# Swaps in a three-helix minibinder against a Nudix hydrolase domain

The target is a Nudix hydrolase domain-containing protein from Actibacterium, and the sequence shown may be one domain of it.

Target: MTDRAAFAAIGALPERIEFEAAIVIARDSSDRILMQLRDDIPKIAAPGMWCLFGGGQEGQETLAQAAQREFWEETGVMLGPDELSPFARIATAARPDGVLYAYQSLRLLTPDAIKLGEGAGFAFLTASQIENLPVVRSSRLVIEHFFSQL

Starting binder, 78 residues: MTLLEFLRELSDEIQNALIAVDKMPAGEDTDAVRDFLQDILIKLHGIIAKVKKEEIGDNWEKYSSKQGTPDSEYRKRR

The two are predicted to dock like this:
């Protein structure tokens, strides 16, 4: 499979990749991006910031399987493998040897589909709203790249 | 009903209003109402985050969450 090569690089990537995780760009019919607001707790990463849903691989999962599982756990939506399209890859904001692989959902979603599993809340955000909110840097850059391709 | 449960119910009500607005004909007035409701929703979620923080208080070190740190999520590659 050429699934890593299918993800367009955003910026410099590490020479040695120690960690891989998947994130998902999901949108509504008006190109608003589904995002979560993280809990504002010192123990967790990026407390009180908005980010894309996703997470790391578990066991022997592929990146696509991790994307499906994490998205379902966090939103209640089970995306099929043919509904996840490789979009972009970017070094993590937390460390230079990690890479986030962003899929885009080919299925358009609406708020009533979401059963938030964790975090303070969710919203389908416009580009202007994302610009003016505290958004995790990797999510911001991926979303900015996404809007540049529209 | 706890304060968090009440705030979550308000969030659901605003989401339902947004769904209803999305079924209305597109136009300047519809877009304005949607933007207004969305702004309220964003602020409400910020309030929810603060209320959760206050209810956890000094117990945050023991707080269990799937929203772990990026370092903790990515440290074990082996």
């Amino acid at each position: 499979m050429t699934d890593r090569a299918a993800f367009a690089a955003i910026g410099a990537l590490p020479e040695r990749i120690e960690f891989e995780a998947a994130i998902v760009i999901a949108r509504d019919s008006s190109d608003r991006i589904l995002m979560q607001l993280r809990d504002d707790i010192p123990k967790i990463a990026a407390p009180g910031m908005w980010c894309l849903f996703g997470g790391g691989q578990e066991g022997q999962e592929t990146l696509a399987q991790a994307a499906q599982r994490e998205f379902w756990e966090e939103t209640g939506v089970m995306l099929g493998p043919d509904e996840l399209s490789p979009f972009a890859r970017i070094a993590t904001a937390a460390r230079p040897d990690g890479v986030l692989y962003a899929y885009q959902s080919l299925r358009l979603l609406t708020p009533d589909a979401i059963k938030l599993g964790e975090g303070a809340g969710f919203a389908f955000l416009t580009a202007s709203q994302i610009e003016n909110l505290p958004v995790v840097r990797s999510s911001r850059l991926v979303i900015e790249h996404f809007f540049s391709q529209l | 009903m706890t304060l968090l449960e009440f705030l979550r119910e308000l969030s659901d009500e605003i989401q339902n209003a947004l769904i209803a607005v999305d079924k209305m004909p597109a136009g300047e007035d519809t877009d304005a109402v949607r933007d207004f409701l969305q702004d309220i929703l964003i602020k409400l979620h910020g309030i929810i985050a603060k209320v959760k923080k206050e209810e956890i208080g000094d117990n945050w070190e023991k707080y269990s969450s799937k929203q772990g740190t990026p370092d903790s999520e990515y440290r074990k590659r082996r």

Everything below, structures and outcomes alike, comes from computed models judged at the binding interface, not from measurements.

## K66R

K66 sits in the binder's helix 3. The starting design has no settled predicted pose, so none of K66's contacts can be read. This swap keeps the positive charge and changes the shape of the group carrying it.

The mutant is predicted to bind about as tightly as the start, which remains the best design so far. R66 has no readable contacts either, so the model offers no reason beyond how conservative the swap is.

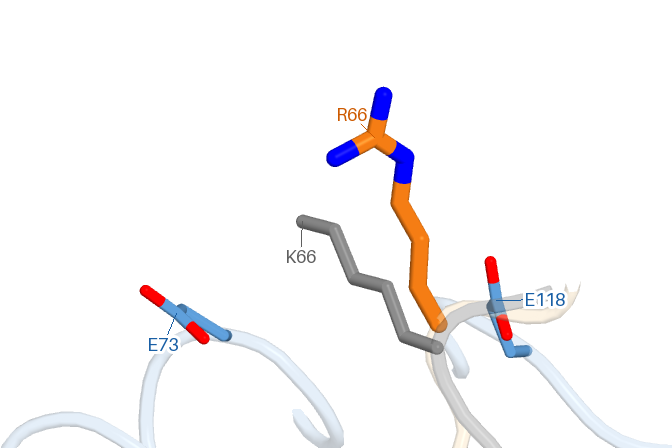
Close-up of K66R, with the old side chain gray, the new one orange and the target's residues, E73 and E118, blue. In every panel, a dashed line is a polar contact in that particular model; the text follows the consensus of the predictions, so the two can differ.

## A49R with K66A

A49 is a small residue in helix 2, and K66 is the helix 3 lysine again. One swap adds a long positive side chain while the other removes one. Neither old residue has a dependable contact.

Predicted affinity is essentially unchanged, and the start is kept. R49 and A66 have no clear contacts, so the two effects can't be separated.

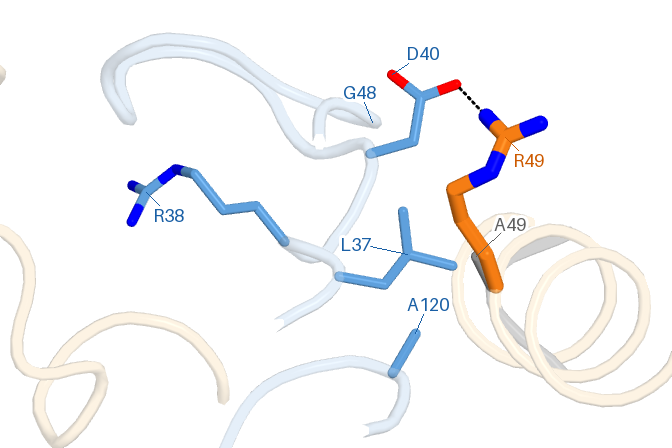
Close-up of A49R, with target residues L37, R38, D40, G48 and A120.

## S65I

S65 is a small polar residue near the end of helix 3, with no contact that can be read. Isoleucine makes it larger and greasy.

The mutant is expected to bind no better and no worse than the best design so far, which stays the start. I65 settles against nothing identifiable, so its extra nonpolar surface has no visible partner.

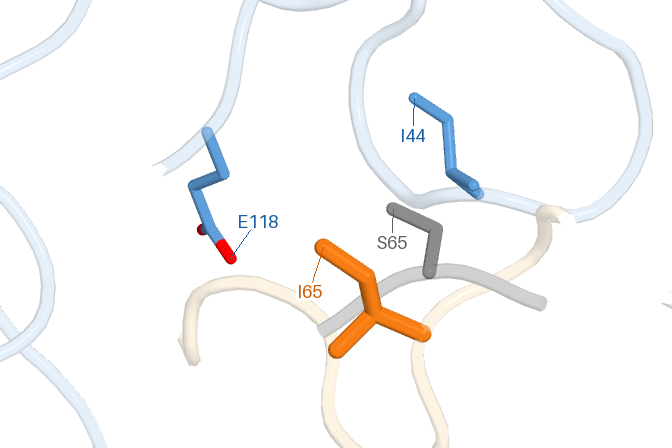
Close-up of S65I, with target residues I44 and E118.

## K66N

Here K66 loses its charge but stays polar, as asparagine. The lysine's own contacts are still unresolved.

Again the computed binding is level with the start, which carries forward. N66 has no defined contacts, and the model doesn't show why the charge can go at no predicted cost.

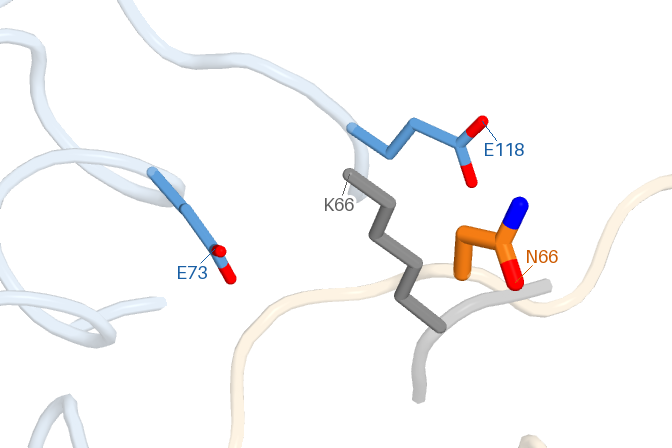
Close-up of K66N, with target residues E73 and E118.

## G68I

G68 lies in the binder's C-terminal tail, just past helix 3. Glycine has no side chain and is flexible; isoleucine is bulky and stiffer. The old residue's surroundings are not defined.

No real change in affinity is predicted, so the start remains the best design so far. I68 has no reliable contacts, and the result goes unexplained.

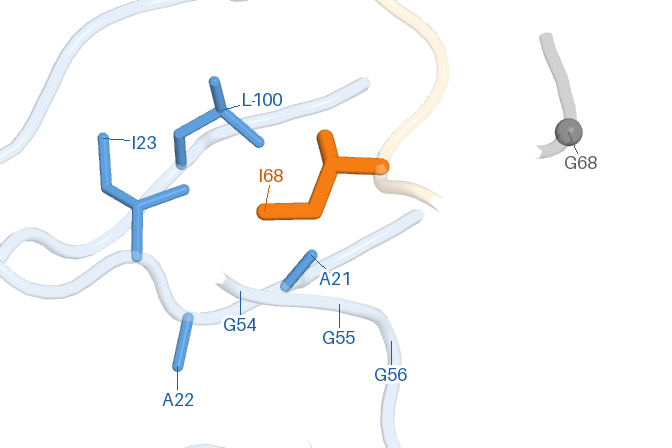
Close-up of G68I, the old binder laid onto the new pose, with target residues A21, A22, I23, G54, G55, G56 and L100.

## W60V

W60 is a large aromatic residue in helix 3, and valine is much smaller. What the tryptophan touches can't yet be read.

This mutant is modelled as binding about equally well, and the start is kept. V60 has no settled contacts, so this says little about what a tryptophan does here once the binder is well placed.

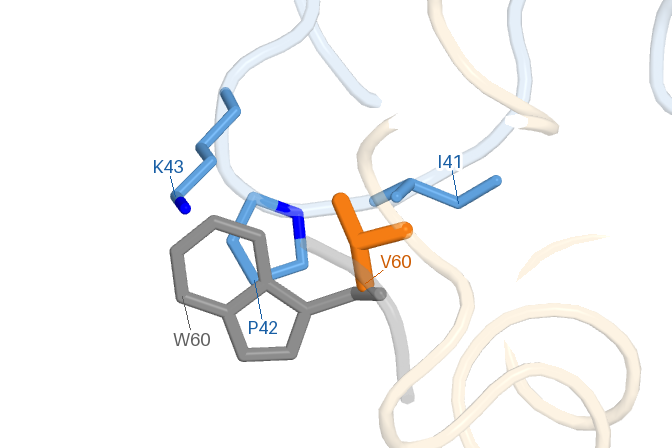
Close-up of W60V, with target residues I41, P42 and K43.

## K66S with T69D

K66 becomes a short polar residue, and T69, in the tail, becomes an acid. Neither old side chain has a readable contact.

Predicted binding stays about the same, and neither swap is carried forward. Yet contacts now appear: S66 lightly touches the target's E74 and E118, while D69 lies against the target's R38 and forms a salt bridge with it. One sensible charge pair is probably too little to lift the whole interface.

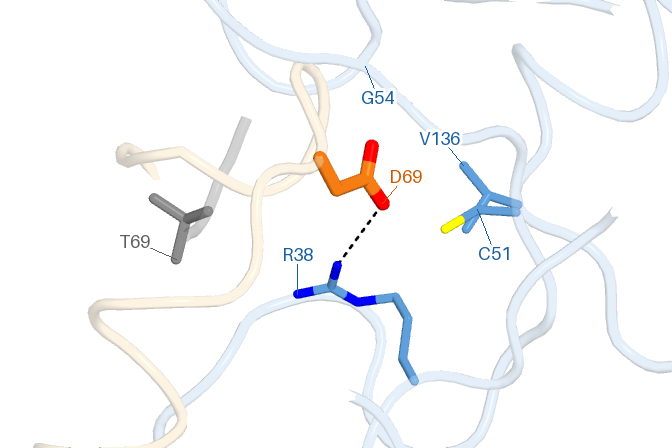
Close-up of T69D, the old binder laid onto the new pose, with target residues R38, C51, G54 and V136.

## Q67Y

Q67 is the first residue of the tail after helix 3. It is polar and, in the starting model, has no clear contact. Tyrosine adds an aromatic ring and keeps a polar hydroxyl.

The mutant is predicted to bind more tightly, and becomes the best design so far. Y67 lies against the target's D39, I41 and I44 and hydrogen-bonds to D39. A likely reason is that tyrosine suits a mixed patch, its ring meeting the isoleucines and its hydroxyl the acid.

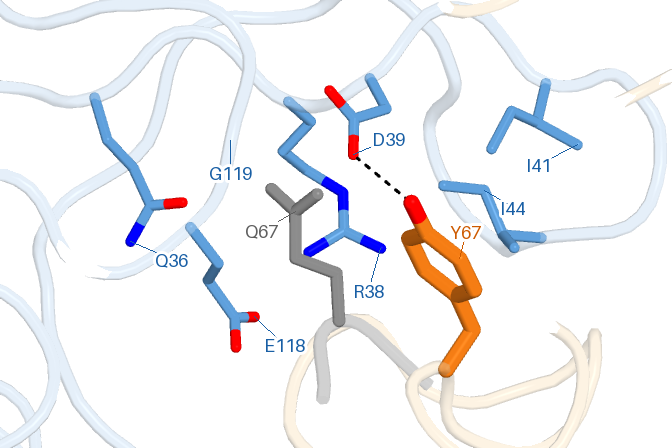
Close-up of Q67Y, with target residues Q36, R38, D39, I41, I44, E118 and G119.

## K76L

From here the contacts can be read. K76, in the tail, makes only light contact with the target's G56, Q57 and E58. Leucine swaps its charge for a nonpolar side chain.

Affinity is computed as roughly equal, so the Q67Y design is kept. L76 does settle against the target's F19, and the binder's D71 gains a salt bridge with R95, but the binder's E73 loses its hydrogen bond to the backbone of A94. Gains and losses may offset each other.

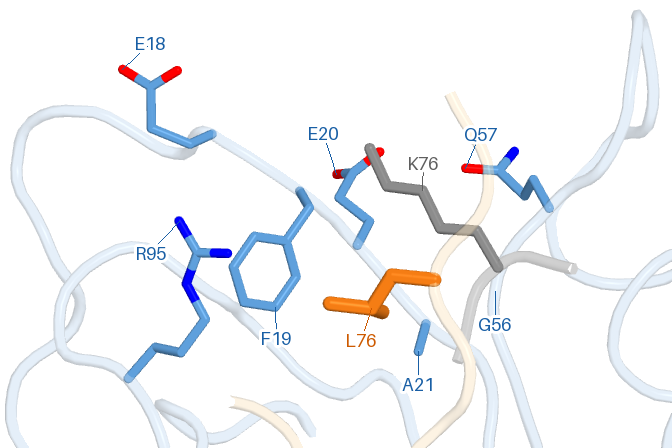
Close-up of K76L, with target residues E18, F19, E20, A21, G56, Q57 and R95.

## R78N

R78 is the binder's last residue and forms a salt bridge with the target's E73. Asparagine is shorter and uncharged.

The prediction barely moves, and R78 stays. N78 holds no lasting contact, but the neighboring R77 now forms a salt bridge with the target's E58, which may make up for the lost one.

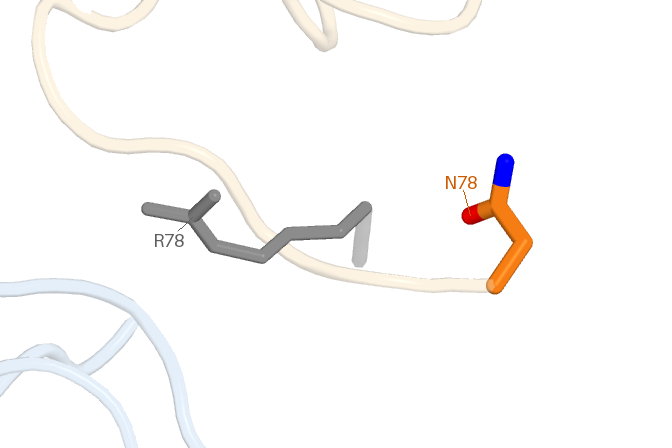
Close-up of R78N, the old binder laid onto the new pose, with no target residue close enough to be drawn.

## P70D

P70, in the tail, grazes the target's K43, I44 and A45. Aspartate replaces a rigid nonpolar residue with a short acid.

The mutant is expected to bind about as well as the best design so far, which is unchanged. D70 grazes the same three residues. Elsewhere S72 gains contact with R95, while W60 loses I44. With so little altered at the site itself, a flat result is unsurprising.

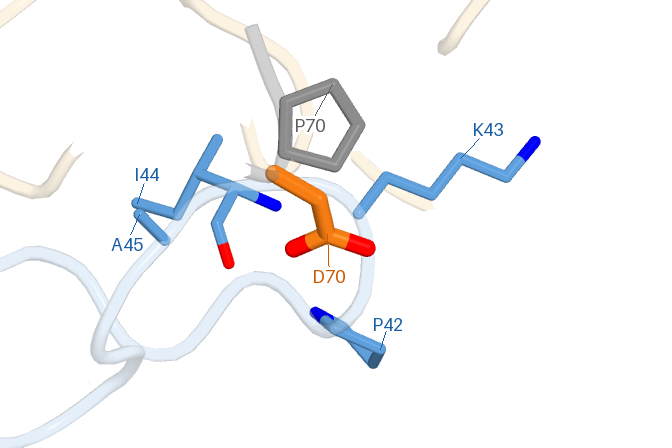
Close-up of P70D, with target residues P42, K43, I44 and A45.

## R77M

R77, also in the tail, lightly touches the target's E58. Methionine is similarly long but uncharged.

There is no meaningful shift in predicted affinity, and R77 stays. M77 has no steady partner. Since the arginine's contact was slight in this model, there was probably little to lose.

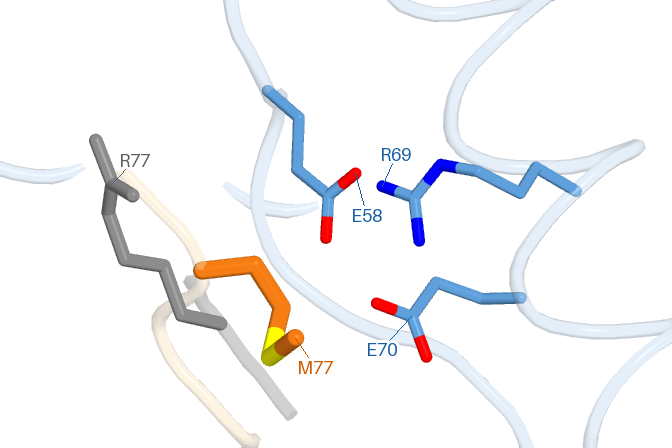
Close-up of R77M, with target residues E58, R69 and E70.

## I56R

I56 is near the end of helix 2, resting against the target's I41. Arginine brings length and positive charge to a site with the acids D39 and D40 close by.

This one is predicted to bind more weakly, so I56 is kept. The new model has no settled pose in which to read R56. The likely cost is a nonpolar contact with I41 that a charged side chain replaces poorly.

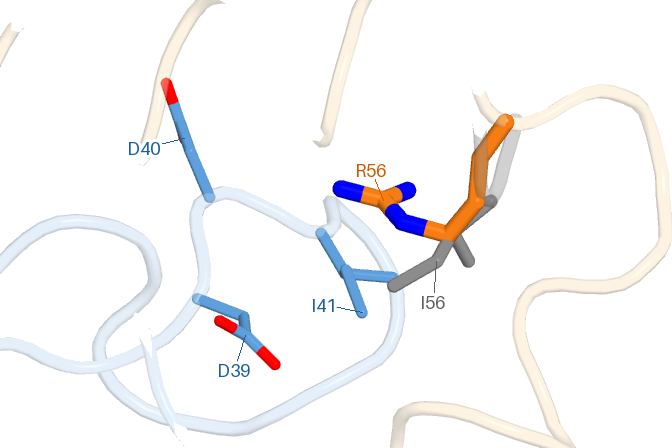
Close-up of I56R, with target residues D39, D40 and I41.

## I19V with P70E

I19, in helix 1, lies against the target's P111 and D112. P70 is the tail proline that grazes K43, I44 and A45. Valine trims I19 slightly, and glutamate gives position 70 a longer acid than aspartate.

The pair is predicted to bind far more tightly, and both swaps carry forward. V19 keeps the same two neighbors, and E70 now lies against I44. Further away, Q38 gains a hydrogen bond to Q129 and K53 a salt bridge with D40. The swaps came together, so neither can be credited alone, and the local contacts don't account for so large a gain.

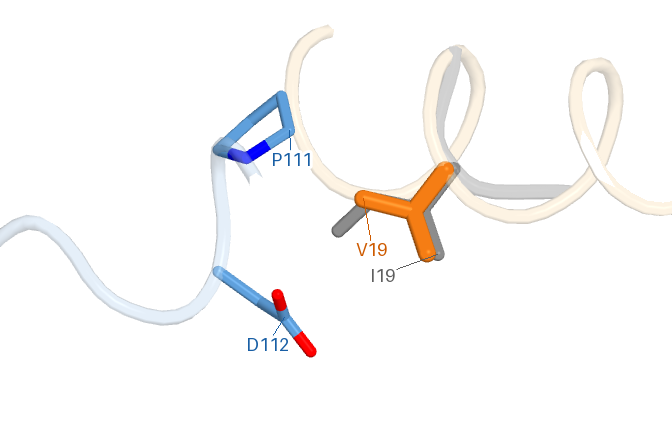
Close-up of I19V, with target residues P111 and D112.

## D22Y with A49M

D22, in helix 1, forms a salt bridge with the target's R32, though the like-charged D28 is close. A49, in helix 2, lightly touches L37, D40 and A120. Both swaps add bulk, and the first removes a charge.

Together they are predicted to bind far more weakly, and the previous design stands. Y22 reaches D28, T110 and P111, and M49 lies against L37, D40 and G48, so both have partners. However, the D22–R32 salt bridge is gone, as are Q38's contacts with Q129. Losing that charge pair may contribute, but the two swaps aren't separated.

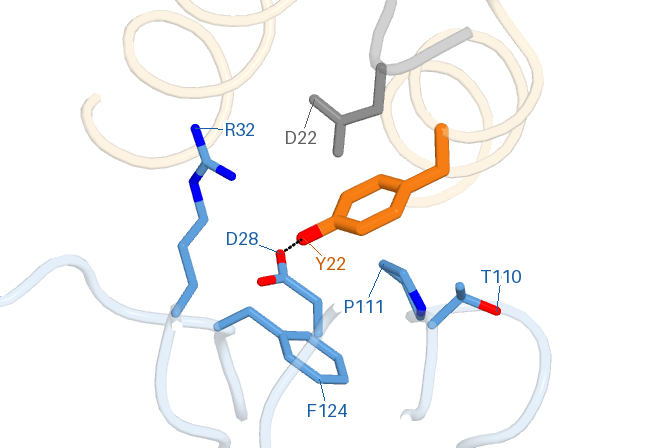
Close-up of D22Y, with target residues D28, R32, T110, P111 and F124.

## H45V

H45 is in the middle of helix 2. It rests against the target's G121 and F122 and hydrogen-bonds to the backbone of F122. Valine is smaller and can't make that bond.

The mutant is predicted to bind more tightly and becomes the best design so far. V45 sits among L37, W50, A120 and G121. A compact nonpolar side chain probably suits this largely nonpolar patch better than a polar ring, even at the cost of a hydrogen bond.

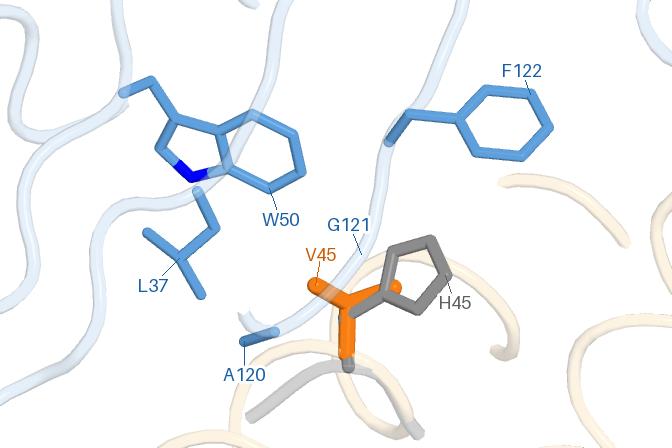
Close-up of H45V, with target residues L37, W50, A120, G121 and F122.

## D71K

D71, in the tail, forms a salt bridge with the target's R95. Lysine reverses its charge.

Predicted affinity hardly changes, and D71 is retained. K71 finds no steady partner, and the binder's E73 loses its contacts with T92, A93 and A94. Like charges would be expected to keep K71 away from R95, but the contacts don't explain why these losses cost so little.

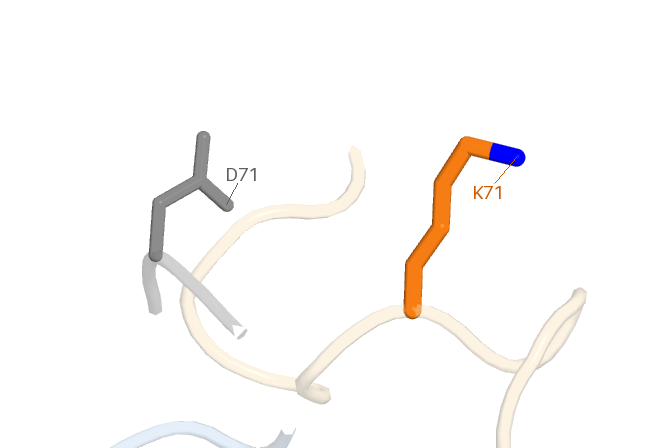
Close-up of D71K, the old binder laid onto the new pose, with no target residue close enough to be drawn.

## S64P with S65G

S64 and S65 sit near the end of helix 3, and neither has a steady contact with the target. Proline and glycine both tend to disfavor helix.

The double mutant is modelled as binding about as tightly as the best design so far, and is not carried forward. P64 and G65 touch nothing steadily either. Nearby, Y67 loses its hydrogen bond to D39 and its contact with I44, so the flat result isn't explained by contacts.

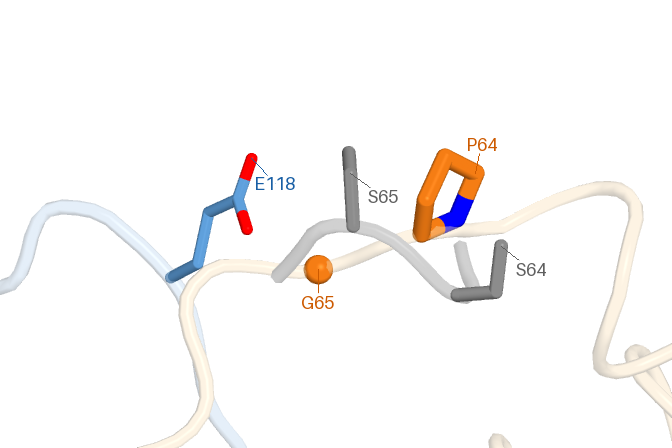
Close-up of S65G and S64P, the old binder laid onto the new pose, with target residue E118.

## The overall best design

The best design overall is the H45V mutant, which also carries Q67Y, I19V and P70E. It is predicted to bind far more tightly than the start, through a well-defined modelled interface.

Final binder: MTLLEFLRELSDEIQNALVAVDKMPAGEDTDAVRDFLQDILIKLVGIIAKVKKEEIGDNWEKYSSKYGTEDSEYRKRR

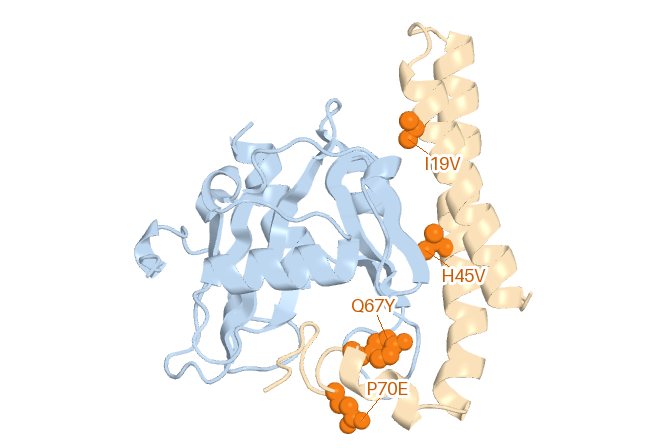
The whole final complex, with the target pale blue, the binder pale orange and the side chains that differ from the start as orange spheres.

## What this target wants from a binder

The predictions favor a nonpolar face on helix 2. L41, I42, V45, I48 and I56 meet the target's A123, L125, L133, L37, W50, A120 and I41. Position 45 favors compact valine over histidine, and position 56 favors isoleucine over arginine.

Around that face, charges should match. In the final model, K52 and K53 pair with the target's D39 and D40, and D22 pairs with R32. Replacing D22 is a risk, though the only evidence comes from a mutant that also enlarged A49.

After helix 3, position 67 favors tyrosine, which can meet both I41 and I44 and the acid D39. Further along, Y74 reaches I23, C51, L52 and L100, and E73 hydrogen-bonds to S138 and to the backbone of A93 and A94; neither was varied. Glutamate at 70 and valine at 19 belong to a large predicted gain, but only as a pair, and aspartate at 70 brought none.

Other positions look tolerant. Single swaps at 71, 76, 77 and 78 changed little, even when a salt bridge was lost. Those at 60, 65, 66 and 68 were also flat, but were tried before the binder had a settled pose, so they deserve less weight.

What to avoid, then, is a charge in place of a nonpolar contact in helix 2, and the assumption that one new contact or salt bridge will by itself improve predicted binding.